# A Nanobody Against a Rhizophagus Exonuclease Domain

The surface covered by this nanobody, on an exonuclease domain-containing protein from Rhizophagus, consisted of several strands and a short loop, with hydrophobic side chains lying beside acidic ones. All structures and outcomes described here were computed, not measured in an assay.

Target sequence: MSIKEPLVWIDCEMTGLDIKNDHIIEVAVLITDGDLNIIAEGPDFVIHQSKEVMDGMGDWCKKHHGESGLTSAVLDSNITTSEASNQIIEFLKKHIPKSKVAPLAELLTLVL

Starting nanobody: EVQLVESGGGLVQAGGSLRLSCVASGIIDSNGARAWYRQPPGNERDWVATIFRRLILYADSVKGRFTVSRDNAKNTLYLQMNSLEPEDTATYYCWDVRNEIWGQGTLVTVSS

Computed backbone of the complex, before any changes:
Amino acid sequence: MSIKEPLVWIDCEMTGLDIKNDHIIEVAVLITDGDLNIIAEGPDFVIHQSKEVMDGMGDWCKKHHGESGLTSAVLDSNITTSEASNQIIEFLKKHIPKSKVAPLAELLTLVL
Amino acid sequence: EVQLVESGGGLVQAGGSLRLSCVASGIIDSNGARAWYRQPPGNERDWVATIFRRLILYADSVKGRFTVSRDNAKNTLYLQMNSLEPEDTATYYCWDVRNEIWGQGTLVTVSS
């Protein structure tokens, strides 16, 4: 039985605020129904980026992500953007109707 | 092992305020989804609010009166309840979504 009017909540951390030129370094997903009851918490992926990318961040990002430990986790991660995207899509397929997955999968491909 | 312990409940007059706490032990992901639920006497458990990373969601019945916050240094989730009404009388539970663990609950009684 499919979830009636599911909502998918996606939160990302990035190397900066420029969607075209900055990279996503962490992505996490939550699914609720239309009344906001929690259906499932998806994976929280720290996505690998090179030291060159991380060193190229602005001062605020370097400080913020360094202090939170995210920079270290990004450098140590073995998870690629493609792997994160695929696993998020598989998570969505388990919990929401097939007709609603395709538009979200397309959006994730554009963002990731 | 993961445990959640709620506190701060008590008896309060209508219009009053209380702050509930939920202390987590053994939980590694401080940014994971965590929620407040409440169970009025003789009724089913109702969703109150959810925090997931930077996202905070509220049930319509509490929106504007209740505020969720968290202190990651103390592994503590808070529920600030203002403008309390008799229908807010319930046992309030903290829920960790990923670990599927409830706390023991803390009773809030709002007198007219």
């Amino acid at each position: 039985m499919s979830i009636k009017e599911p909502l998918v909540w996606i939160d990302c951390e990035m190397t900066g605020l420029d969607i075209k030129n900055d990279h996503i370094i962490e992505v996490a997903v939550l699914i609720t129904d239309g009344d906001l009851n929690i259906i499932a918490e998806g994976p929280d992926f720290v996505i690998h980026q090179s030291k060159e990318v991380m060193d190229g961040m602005g001062d605020w990002c370097k400080k913020h992500h360094g202090e939170s430990g995210l920079t270290s986790a990004v450098l140590d991660s073995n998870i690629t953007t493609s792997e994160a995207s695929n696993q998020i899509i598989e998570f969505l397929k388990k919990h929401i109707p097939k007709s609603k997955v395709a538009p979200l999968a397309e959006l994730l491909t554009l963002v990731l | 092992e993961v445990q959640l312990v709620e506190s701060g409940g008590g008896l309060v007059q209508a219009g009053g305020s209380l702050r509930l706490s939920c202390v987590a032990s053994g939980i590694i992901d401080s940014n994971g989804a965590r929620a407040w639920y409440r169970q009025p006497p003789g009724n089913e458990r109702d969703w109150v609010a959810t925090i997931f990373r930077r996202l905070i969601l509220y049930a319509d019945s509490v929106k504007g009166r209740f505020t969720v916050s968290r202190d990651n240094a103390k592994n503590t989730l808070y529920l600030q309840m203002n403008s309390l009404e008799p229908e807010d009388t319930a046992t309030y539970y903290c829920w960790d979504v990923r670990n599927e663990i409830w706390g023991q609950g803390t009773l809030v009684t709002v007198s007219s």

Residues are numbered sequentially along each chain, not by an antibody convention. Every substitution was made in the binder, and each variant was compared with the working design, the best up to that point.

## 1. D29H/L57M

The predicted grip of the D29H/L57M variant on the target tightened. In CDR1, Asp29 had sat near the like charges of target Glu41 and Asp44, whereas His29 packed against Asp44 and hydrogen-bonded to it. In CDR2, Met57 kept the leucine's contacts with target Trp9 and Leu36. Relief of repulsion was a plausible cause, although neither substitution was tested alone. Both entered the working design.

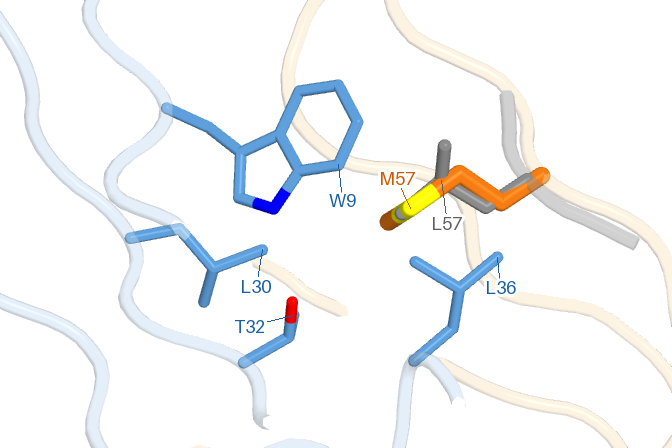
L57M near target Trp9 and Leu36, with the old side chain gray, the new one orange and target residues blue. Here and below, any dashes link polar atoms that lie close in one sampled model; the text counts only contacts that most of the models share.

## 2. M57Q/V97Y

M57Q/V97Y on the target: probable impairment, and a large one. Met57 had rested on target Trp9 and Leu36, and Val97 of CDR3 on target Ile38. The variant could not be placed reliably. A polar amide at a hydrophobic contact or a bulky ring replacing valine could have been responsible.

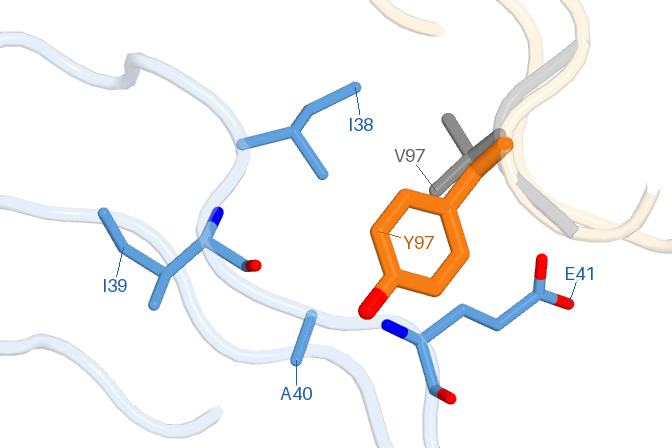
V97Y, laid onto the earlier design's pose, near target Ile38 and Glu41.

## 3. G32H/M57Y

The G32H/M57Y pair greatly reduced predicted affinity for the target. Gly32 of CDR1 had only grazed target Glu41, while Met57 lay against target Trp9 and Leu36. No dependable binding geometry emerged, so crowding by either new ring remained conjecture.

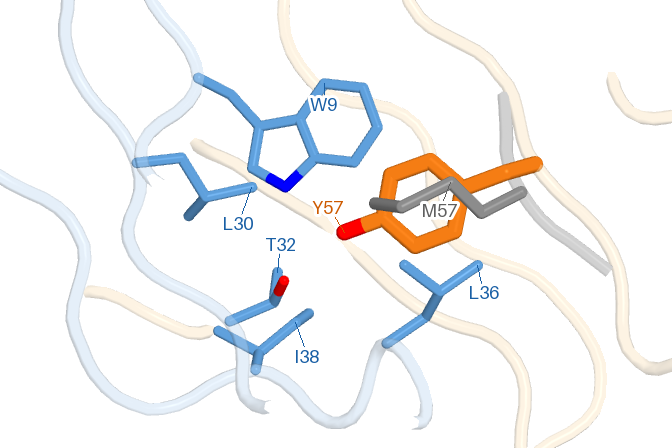
M57Y near target Trp9, Leu36 and Ile38.

## 4. H29G/R98E

Summary for H29G/R98E: a large predicted setback. His29 had contacted target Asp44, and Arg98 of CDR3 had formed a salt bridge with target Glu41 and a hydrogen bond to the Gly42 backbone. The variant's placement was uncertain. Reversing the charge beside Glu41 probably caused repulsion, though the glycine may also have contributed.

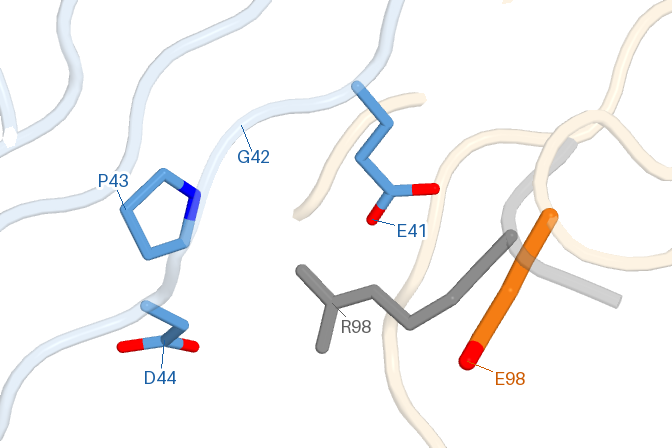
R98E near target Glu41, Gly42 and Asp44.

## 5. R98L

The modelled grip of the R98L variant loosened. Leucine still packed on target Glu41 but made neither the salt bridge nor the hydrogen bond to Gly42. This suggested that arginine's charged, hydrogen-donating tip mattered beyond simple packing. The working design kept Arg98.

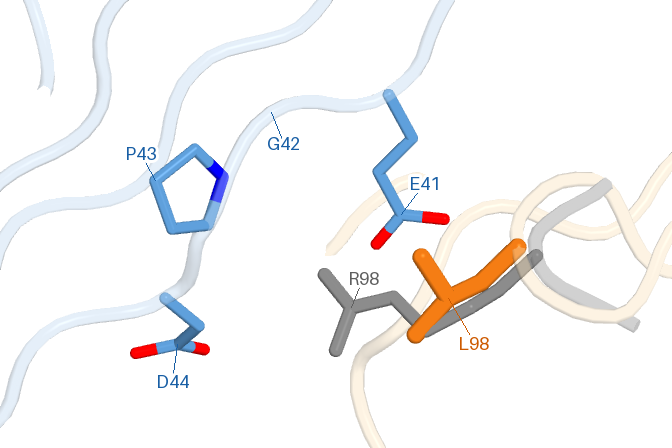
R98L near target Glu41 and Gly42.

## 6. G32A

G32A on the target: probable impairment. Like glycine, alanine hardly reached target Glu41, so the local contacts did not explain the result. Binder Arg98, however, lost its hydrogen bond to the target's Gly42 backbone, perhaps because the added methyl group shifted the loops.

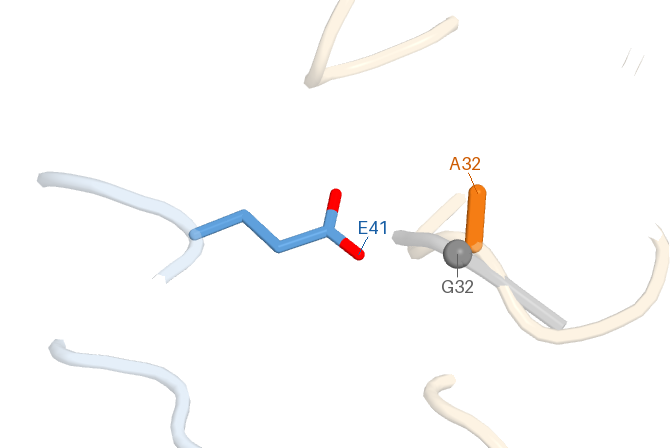
G32A beside target Glu41.

## 7. F52Y/M57I

The F52Y/M57I pair reduced predicted affinity. In CDR2, Tyr52 preserved phenylalanine's packing on target Ala28, Val29, Leu30 and Glu41 and added a hydrogen bond to the Val29 backbone. Ile57 still met target Trp9 and Leu36.

Elsewhere, binder Arg53 lost its salt bridge with target Glu13, and binder Arg98 its bond to target Gly42. These losses may have outweighed the new bond, but neither substitution could be singled out.

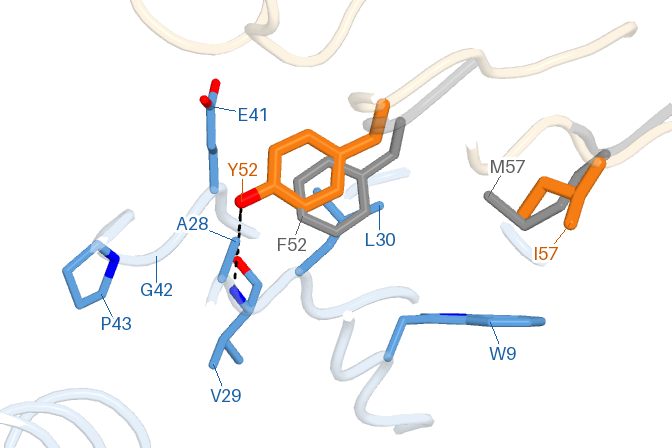
F52Y/M57I near target Trp9, Ala28, Val29, Leu30 and Glu41.

## 8. T50N

Summary for T50N: a predicted improvement. Thr50 of CDR2 had packed on target Ile38. Asparagine retained that contact and added a hydrogen bond to the target's Leu36 backbone, apparently because its amide reached farther than threonine's hydroxyl.

The binder's framework Tyr37 also gained a hydrogen bond to target Asn37, and binder Ala33 packed on target Glu41. T50N joined the working design.

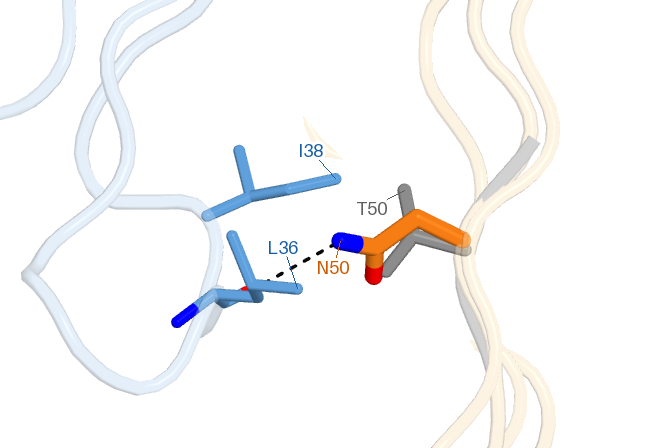
T50N near target Leu36 and Ile38.

## 9. N50V/L55D

The computed grip of the N50V/L55D variant loosened sharply, and no trustworthy arrangement of the complex was found. Valine lacked the amide that had bonded to the target's Leu36 backbone. Aspartate put a negative charge where Leu55 of CDR2 had covered target Trp9, close to the acidic Asp11. Either change could have been costly.

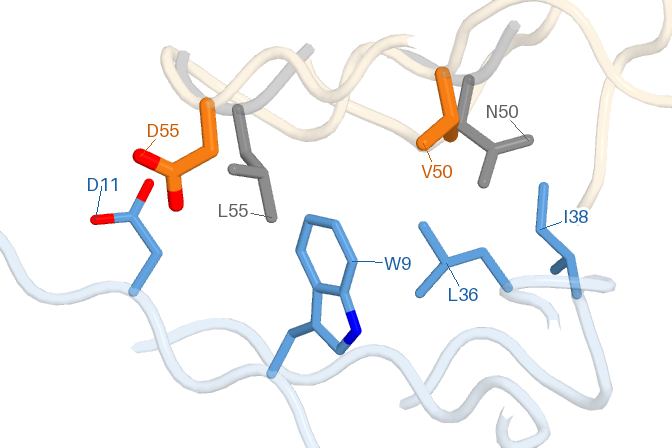
N50V/L55D near target Trp9, Asp11, Leu36 and Ile38.

## 10. H29A

H29A on the target: probably a wash. By this stage His29 only packed on target Asp44, and alanine made no lasting contact. The histidine therefore seemed dispensable, consistent with the idea that its earlier value lay in displacing an acid. The working design was unchanged.

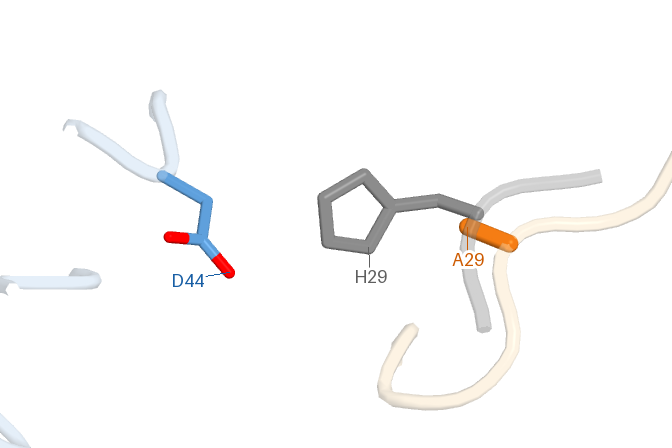
H29A near target Asp44.

## 11. H29A/F52W

The H29A/F52W pair enhanced predicted affinity. Ala29 again gave up the contact with target Asp44. Trp52 kept the packing on target Ala28, Val29 and Leu30, left Glu41, and extended to Trp9, Ile10 and Asp11. Binder Arg53 lost its salt bridge with target Glu13 and its packing on Glu26.

Because H29A alone had been neutral, the gain most likely came from the broad indole ring spanning neighboring strands. Both substitutions were carried forward.

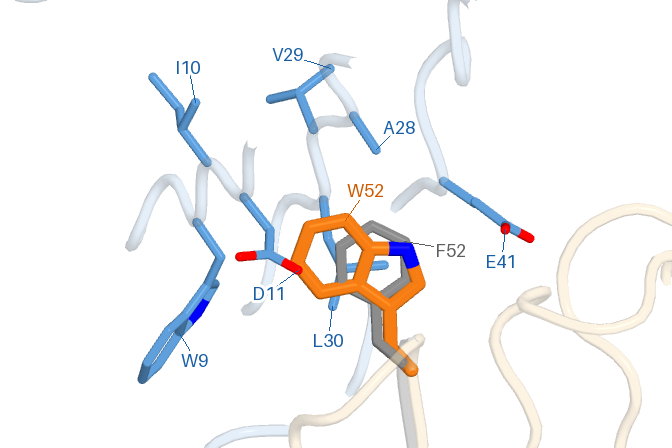
F52W near target Trp9, Ile10, Asp11, Ala28, Val29 and Leu30.

## 12. W52L

Summary for W52L: a large predicted setback. Leucine reached only target Ala28 and Leu30. Binder Arg53 regained packing on target Glu26, but packing was lost between binder Arg53 and target Asp11, binder Met57 and target Leu36, and binder Arg98 and target Glu41. Hydrophobicity alone seemed insufficient here, with a large ring needed to seat the surrounding residues.

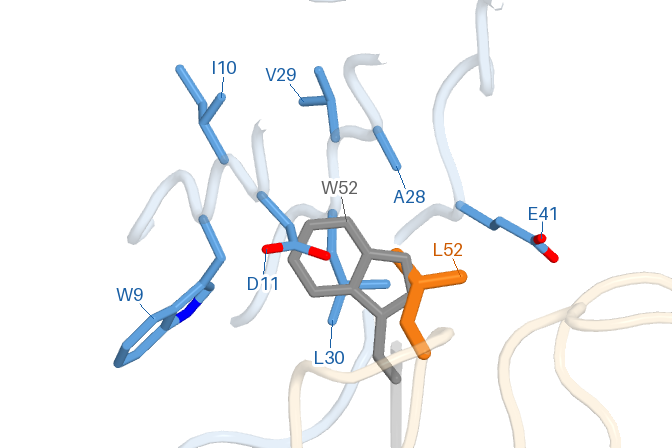
W52L near target Trp9, Ala28 and Leu30.

## 13. N50T/R53G

The predicted grip of the N50T/R53G variant loosened greatly. Thr50 kept target Ile38 but surrendered the hydrogen bond to the Leu36 backbone. In CDR2, Arg53 had packed on target Asp11 and Ala28 and formed salt bridges with Asp11, Glu26 and Asp44, while glycine held none of these. Leaving that acidic cluster unpaired probably added to the cost of undoing T50N.

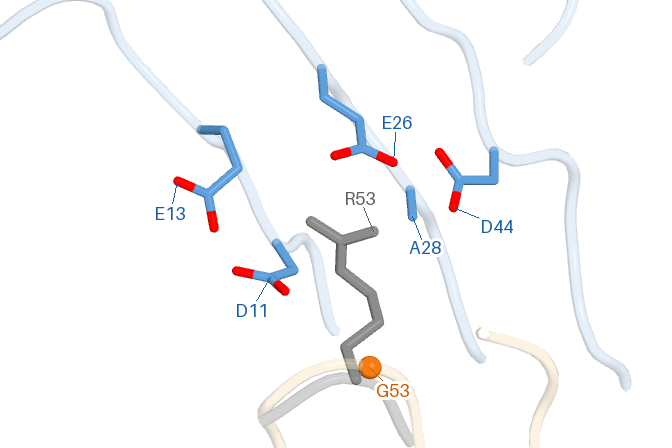
R53G near target Asp11, Glu26, Ala28 and Asp44.

## 14. A33S

A33S on the target: probable impairment. In CDR1, serine kept alanine's backbone hydrogen bond to target Glu41 but exchanged packing on that residue for another hydrogen bond. Binder Val97 also lost its packing on Glu41, and binder Arg98 its bond to target Gly42. The new polar contact appeared not to repay the disturbance to its neighbors.

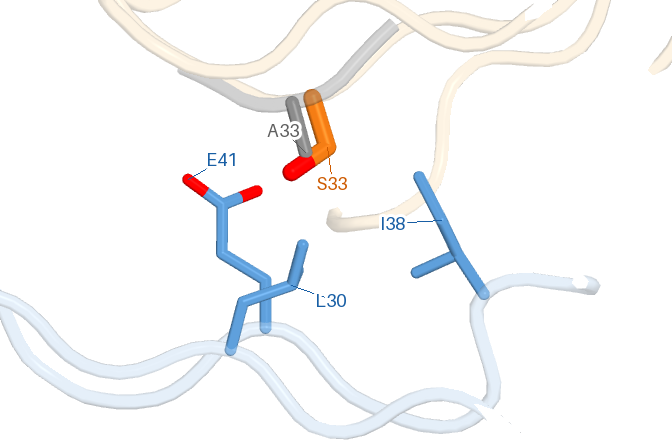
A33S near target Leu30, Ile38 and Glu41.

## 15. N31G

The N31G substitution was neutral with respect to predicted affinity. Neither asparagine nor glycine at this CDR1 position stayed in contact with the target, which presumably left little to gain or lose. The working design kept Asn31.

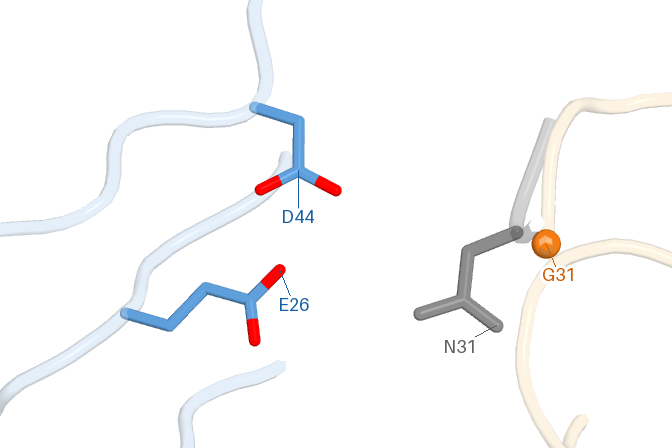
N31G with target Glu26 and Asp44.

## 16. R53Y/W95Y

Summary for R53Y/W95Y: a large predicted setback. Tyr53 still packed on target Asp11 and Ala28 and hydrogen-bonded to Asp44, but its neutral ring could not form arginine's salt bridges. In CDR3, Trp95 had packed on target Ile38, a contact the smaller tyrosine did not maintain. Either loss, or both, could have explained the decline.

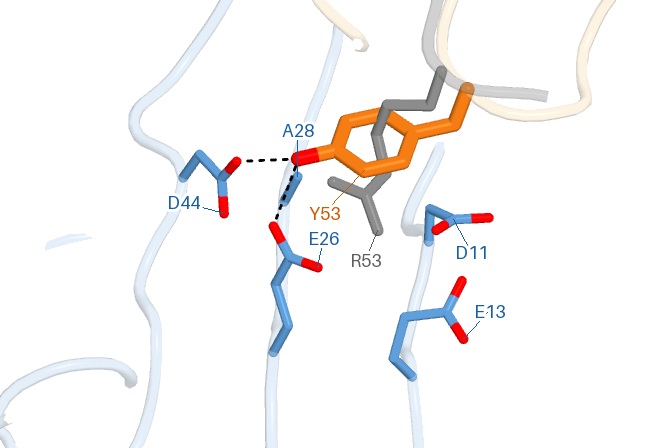
R53Y near target Asp11, Glu26, Ala28 and Asp44.

## The final design

The best design overall was variant 11, which differed from the start by D29A/T50N/F52W/L57M. It was predicted to be far better than the starting nanobody, and its interface was modelled with confidence.

Final sequence: EVQLVESGGGLVQAGGSLRLSCVASGIIASNGARAWYRQPPGNERDWVANIWRRLIMYADSVKGRFTVSRDNAKNTLYLQMNSLEPEDTATYYCWDVRNEIWGQGTLVTVSS

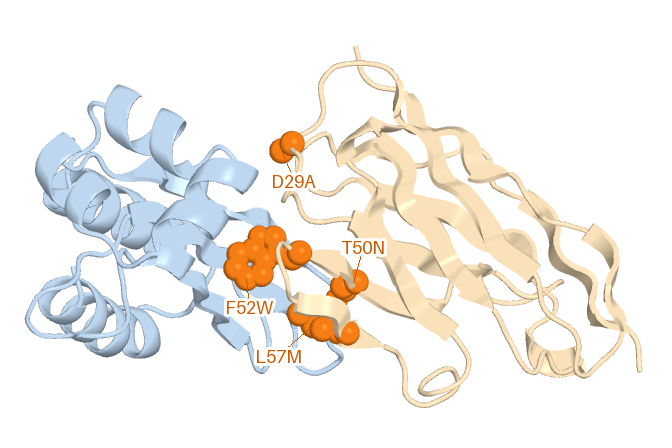
The final complex, with the target pale blue, the binder pale orange and the side chains that differ from the start as orange spheres.

## What the target wanted

The predictions favored a large aromatic side chain at binder position 52, with tryptophan bridging the target strands around Trp9 and Leu30. Nonpolar binder residues covered the adjoining surface: Leu55 and Met57 on target Trp9, Trp47 and Met57 on target Leu36, and Trp95 and Val97 on target Ile38. Their individual contributions were not isolated. At binder position 50, asparagine was preferred, offering a hydrogen bond to the target's Leu36 backbone.

The acidic parts of the target were matched by binder arginines. Arg53 engaged Asp11, Glu26 and Asp44, Arg98 engaged Glu41 and the Gly42 backbone, and Arg54, which was never varied, engaged Asp11, Glu13 and the Cys12 backbone. Near target Glu41, the predictions favored keeping the small binder residues Gly32 and Ala33, while positions 29 and 31 tolerated the loss of their polar side chains.

The changes to avoid were shrinking residue 52, removing the arginine charges, enlarging residues 32 or 33 and, more tentatively, placing acids at 29, 55 or 98. An added hydrogen bond accompanied a predicted gain only when the surrounding contacts largely survived.